Side-chain edits in a nanobody designed against Putative VP5

The target, Putative VP5 (possibly a single domain of it): MKYGIYAIFDAVSGVFTAPTIDLADSAAARNFRKMCADAGSMVNFAPADFAIYRIGDFDVETGAITPLSPVMCVLRGSDVKGDENV

The starting binder, a 118-residue nanobody: EVQLVESGGGLVQPGGSLTLSCAASGFISSNNKNAWYRQAPGKKRELVAAINSDGISAYMDSVKGRFTISRDNAKNSVYLQMNSLRAEDTAVYYCARRDLDRNNRVSWGQGTLVTVSS

Numbering runs sequentially along each chain and follows no antibody scheme. In the starting model, the site consisted of target residues Val12 and Ser13, a loop from Ala39 to Ser41, the helical residues Met42, Asn44 and Phe45, and the adjacent Ala46. The nanobody met this surface with all three CDRs and part of its framework. All structures and binding effects here are computed estimates that would need confirming by experiment. Each variant carried one edit to the baseline, meaning the best binder up to that point.

A58P changed Ala58 in CDR2, which rested against target Gly40, Ser41 and Met42. It was worth a look, because it improved predicted binding, and it became the baseline. Proline touched the same residues, so new partners did not explain the gain. Its ring restricts the backbone and may have held this segment in a shape that suited the target.

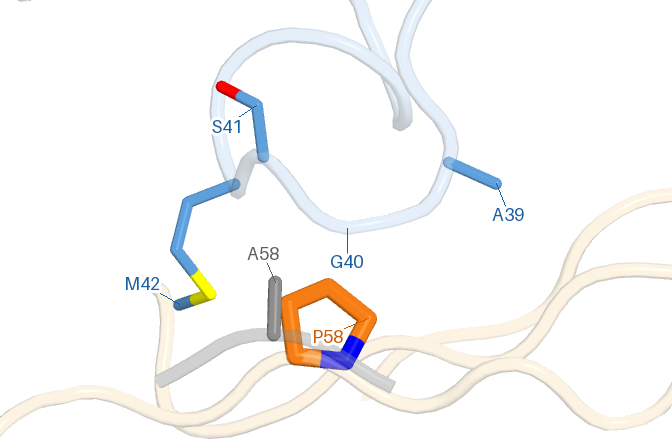
A58P beside target Gly40, Ser41 and Met42, with the old side chain gray, the new one orange and target residues blue. The close-ups each come from a single predicted structure, whose polar contacts are dashed; the description keeps to bonds found in a majority of the models.

K33W replaced a CDR1 lysine that hydrogen-bonded to target Asn44, including its backbone, and lay against Phe45. Predicted target engagement was greatly reduced relative to the baseline. No reliable bound arrangement emerged. A rigid indole probably could not reproduce the reach and hydrogen bonding of lysine's flexible, amine-tipped chain.

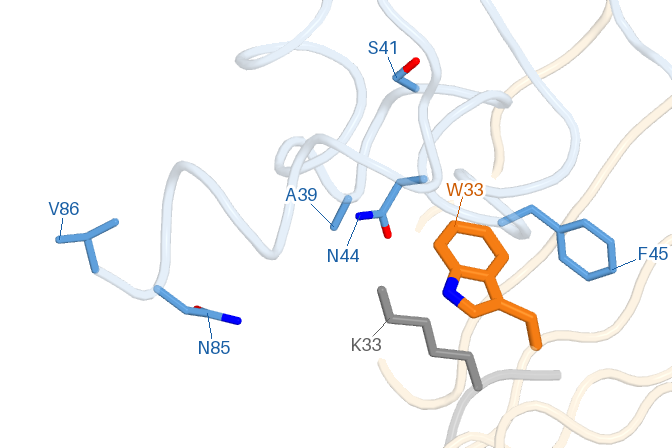
K33W with target Asn44 and Phe45.

Y59F removed the hydroxyl from Tyr59 in CDR2, which only grazed target Met42. When it was modeled, the complex was strongly destabilized, and the binder could not be placed with confidence. So slight a contact does not explain the loss, though the hydroxyl may have supported the nanobody's own structure.

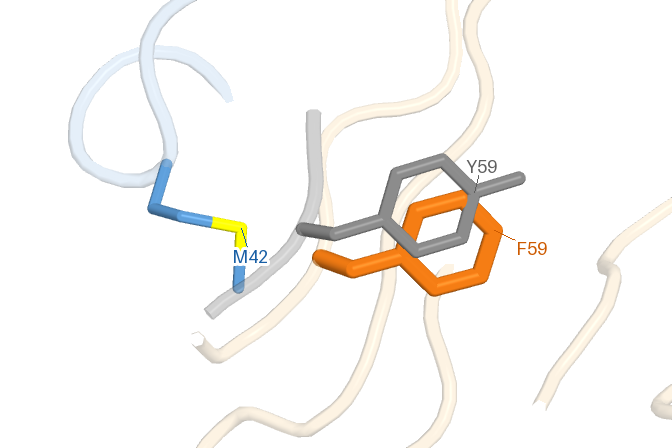
Y59F near target Met42.

N52I changed a CDR2 asparagine that just brushed target Ala39. It deserved attention because it severely impaired predicted binding. Isoleucine actually made fuller contact, against target Ala39, Asn44 and Phe45. A branched hydrocarbon here may have crowded the region where binder Lys33 made its hydrogen bonds.

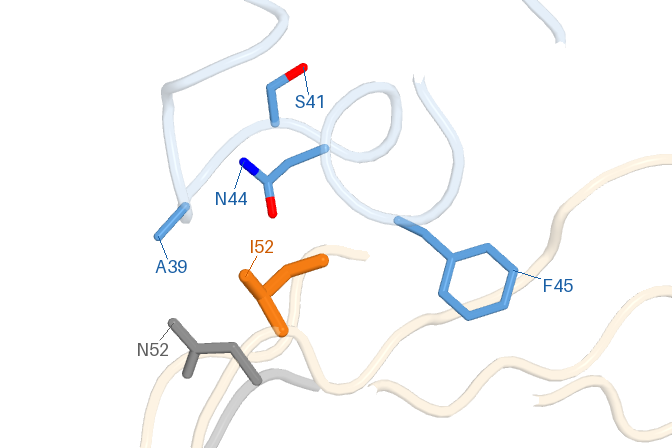
N52I with target Ala39, Asn44 and Phe45.

S57T added a methyl group to Ser57 in CDR2, which had no consistent contact with the target. The computed effect was reduced engagement relative to the baseline. Threonine made no lasting contact either, so the cause was presumably indirect, perhaps a change in backbone preference beside binder Pro58.

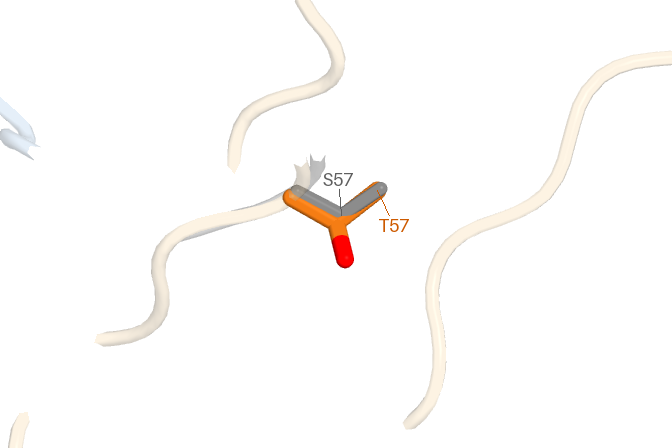
S57T, with no target residue close enough to draw.

R98G removed a CDR3 side chain that hydrogen-bonded to the backbone of target Phe45 and leaned on Phe45 and Ala46. In the model, the complex was badly destabilized. The binder adopted a different pose, with glycine only skimming target Met42 and Phe45. Lost contacts and a looser CDR3 could both have contributed.

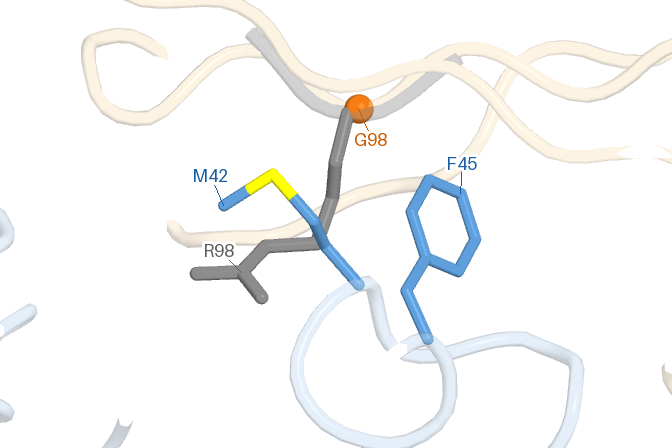
R98G with target Met42 and Phe45, the old binder laid onto the new pose.

V106K replaced a CDR3 valine that scarcely reached target Phe45 and Ala46. It merited a look, because it strengthened predicted binding, and it joined A58P in the baseline. Lysine lay against target Phe45 and formed a salt bridge with target Asp49, while binder Leu47 also gained contact with Phe45. The likely advantage was a hydrocarbon stem that could cover the ring while delivering a positive charge to the nearby carboxylate.

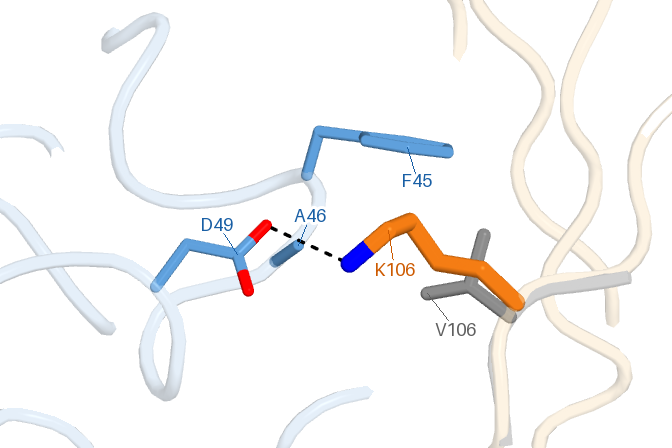
V106K with target Phe45, Ala46 and Asp49.

P58H exchanged the binder proline resting on target Gly40, Ser41 and Met42. Predicted engagement fell far below the baseline, and there was no trustworthy bound structure to inspect. Histidine gave up the backbone restraint and may also have been too bulky for such a close approach to the target loop.

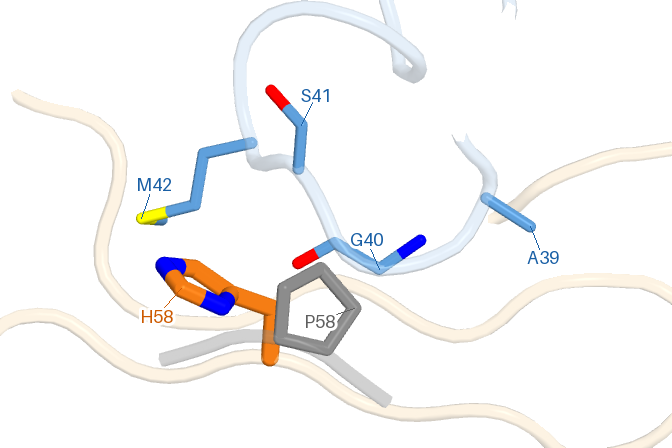
P58H with target Gly40, Ser41 and Met42.

R98Y put an aromatic ring in place of binder Arg98, which touched target Phe45 and Ala46 and bonded to the Phe45 backbone. When it was modeled, the complex was greatly destabilized. Tyrosine contacted target Phe45, Ala46 and Val86, and binder Trp108 reached target Val12, but the hydrogen bond was gone. Binder Arg45 also lost its backbone bond to target Ser13, and binder Leu47 left Phe45, suggesting that the disturbance spread across the interface.

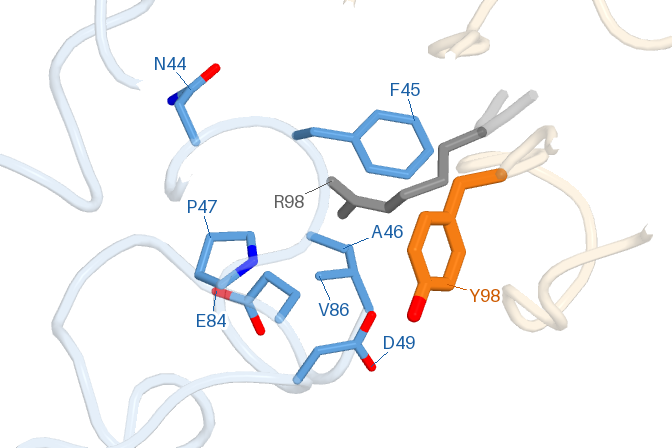
R98Y with target Phe45, Ala46 and Val86.

L100D changed a CDR3 leucine that sat against target Glu84. It was worth noting because predicted binding hardly moved. Aspartate made no stable contact, unsurprisingly for an acid near another acid, while binder Asn104 picked up target Ala48. Either the leucine contributed little or the new contact compensated. The baseline kept Leu100.

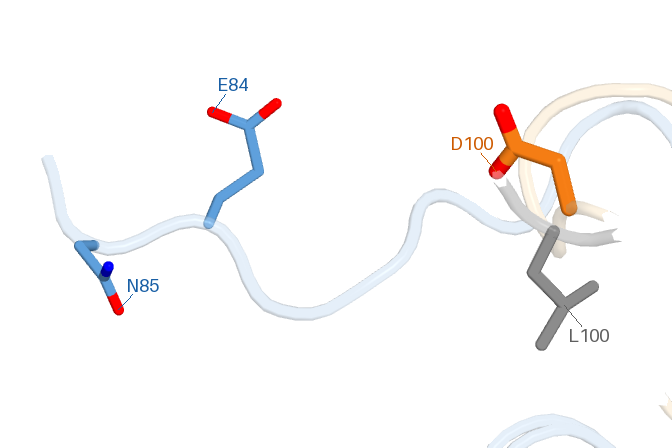
L100D near target Glu84 and Asn85.

N34F enlarged a CDR1 asparagine that had only marginal contact with target Phe45. Computed engagement was comparable to the baseline, and the edit was not kept. Phenylalanine remained just as marginal, so this position probably did not direct its side chain toward the target ring.

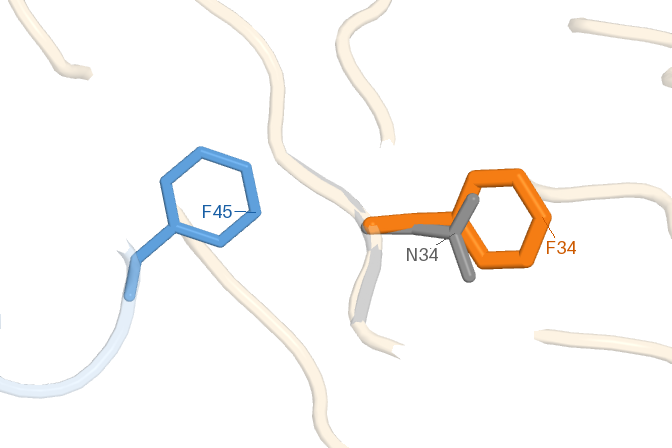
N34F near target Phe45.

I56V shortened a CDR2 isoleucine lying against target Ala39. When it was modeled, the complex was essentially unaffected. Valine preserved the contact, which suggested that the extra carbon was dispensable. Ile56 stayed in the baseline.

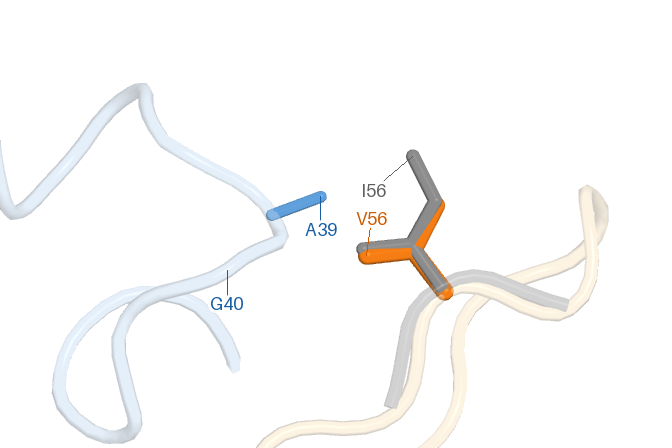
I56V with target Ala39 and Gly40.

A96F replaced the small alanine at the base of CDR3, in direct contact with target Phe45. It was instructive because it sharply impaired predicted binding. No dependable complex was found. With the target ring already against the alanine's methyl group, there was probably no room for a second ring.

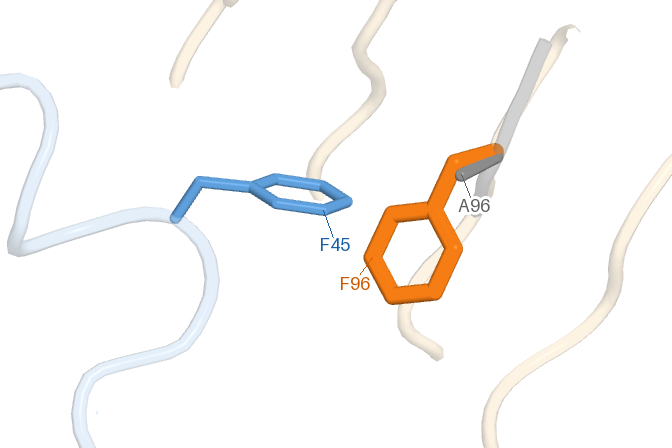
A96F with target Phe45, the variant laid onto the earlier design's pose.

A50R changed another alanine touching target Phe45, this one in CDR2. The predicted effect on engagement was a large drop from the baseline. The binder's placement became uncertain, plausibly because a long, charged side chain had entered the nonpolar space that the target ring needed.

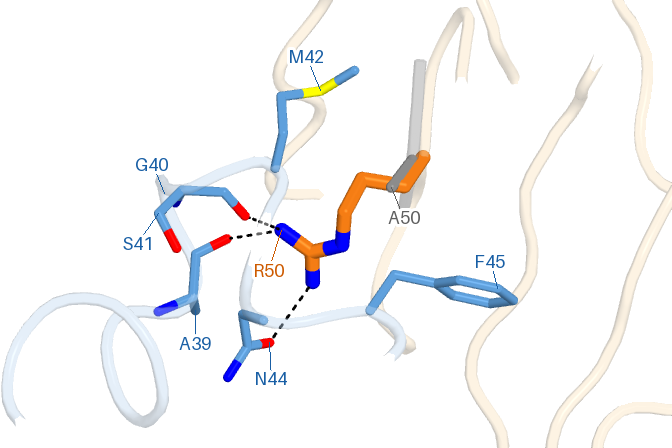
A50R with target Met42, Asn44 and Phe45.

R98H swapped out the binder arginine that contacted target Phe45 and Ala46 and hydrogen-bonded to the Phe45 backbone. Once modeled, the complex was much less stable. Histidine retained both the packing and the bond, so the contacts did not account for this. Arginine's length or dependable positive charge may have mattered, since glycine, tyrosine and histidine all lack that combination.

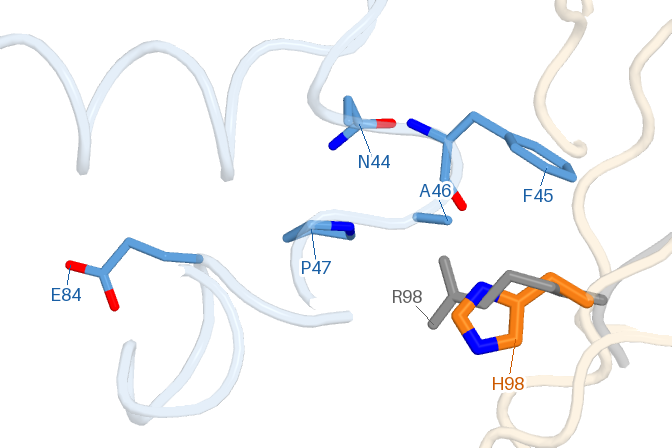
R98H with target Asn44, Phe45 and Ala46.

P58Q put glutamine where binder Pro58 met target Gly40, Ser41 and Met42. It was worth a look, because it weakened predicted binding, although less than histidine had. Glutamine touched the same residues as proline and alanine, again pointing to proline's compact shape or rigidity as its likely advantage.

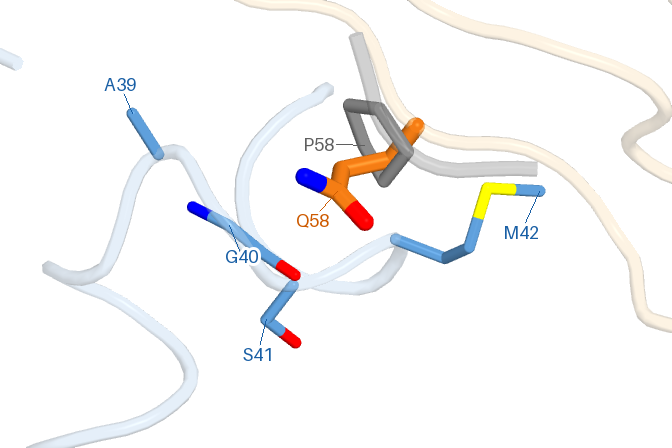
P58Q with target Gly40, Ser41 and Met42.

N52L returned to binder Asn52 and its glancing contact with target Ala39. Computed engagement was far below the baseline. Like isoleucine, leucine pressed against target Ala39, Asn44 and Phe45. Since the two branch at different points, the trouble seemed to be hydrophobic bulk at this spot.

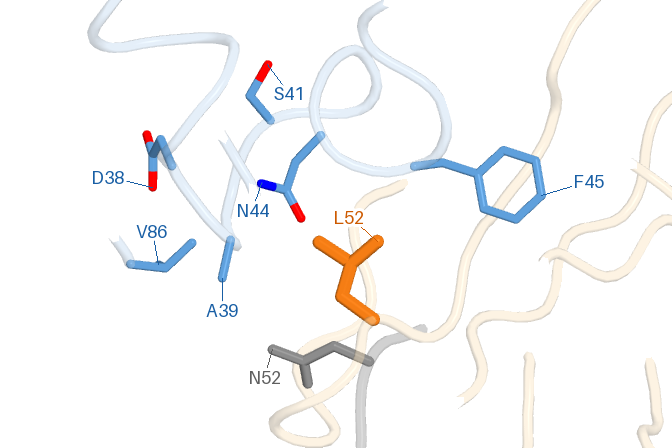
N52L with target Ala39, Asn44 and Phe45.

N104Y changed a CDR3 asparagine that lightly brushed target Glu84. When it was modeled, the complex was about as stable as before, and the baseline stood. Tyrosine found no regular partner on the target, consistent with a peripheral position that had room to spare.

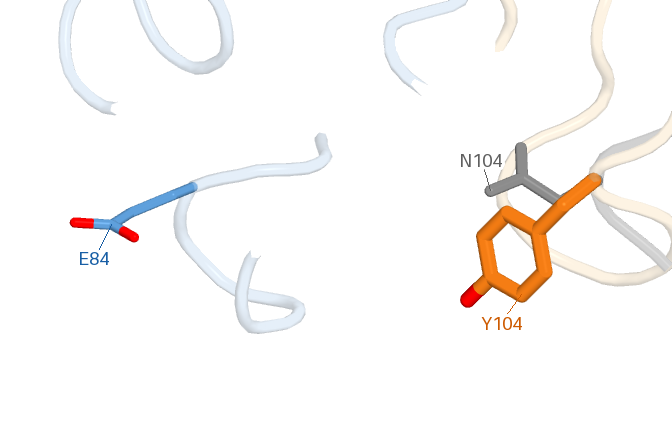
N104Y near target Glu84.

N52D turned the amide of binder Asn52, at the fringe of target Ala39, into a carboxylate. It was informative because it left predicted binding about the same. Aspartate kept the faint contact, supporting the idea that this position suited a small polar residue, charged or not. The edit was not carried forward.

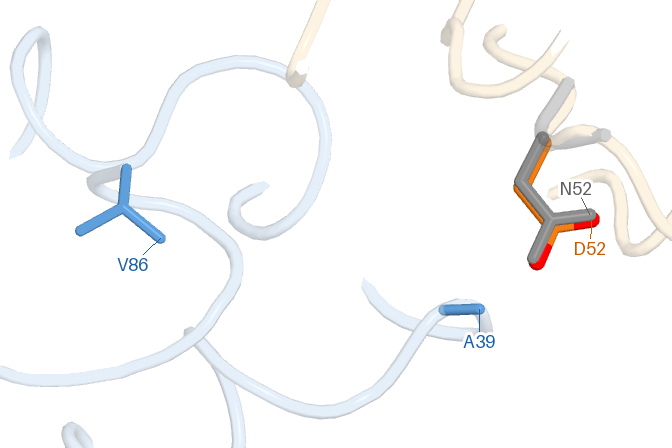
N52D near target Ala39 and Val86.

The best design overall carried A58P and V106K: EVQLVESGGGLVQPGGSLTLSCAASGFISSNNKNAWYRQAPGKKRELVAAINSDGISPYMDSVKGRFTISRDNAKNSVYLQMNSLRAEDTAVYYCARRDLDRNNRKSWGQGTLVTVSS

Its predicted binding was far better than that of the starting nanobody, and its interface was modeled with confidence.

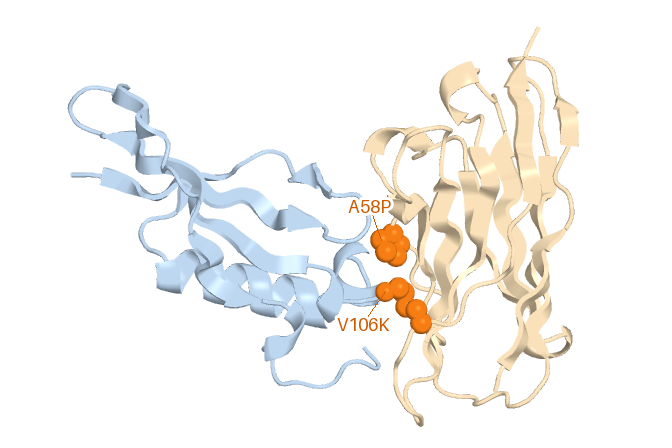
The whole final complex, with the target pale blue, the binder pale orange and the side chains changed by A58P and V106K as orange spheres.

Taken together, the predictions favored a binder built around target Phe45, which was surrounded by binder Lys33, Ala35, Tyr37, Leu47, Ala50, Ala96, Arg98 and Lys106. They favored small side chains at binder positions 50 and 96, apparently to leave room for the ring. At 33, 98 and 106 they favored long, basic residues that combined packing with a polar interaction: Lys33 with target Asn44, Arg98 with the target Phe45 backbone, and Lys106 with target Asp49.

Around that center, the models preferred proline at binder position 58 against target Gly40 to Met42, a small polar residue at 52, serine over threonine at 57 and tyrosine over phenylalanine at 59. The framework contacts with target Val12 and Ser13 persisted in the best design but were never edited directly. Binder positions 34, 56, 100 and 104 each tolerated the one substitution tried, without gain. The predictions argued against bulk at 50 or 96, hydrophobic residues at 52, and giving up Lys33 or Arg98, even where a replacement touched more of the target.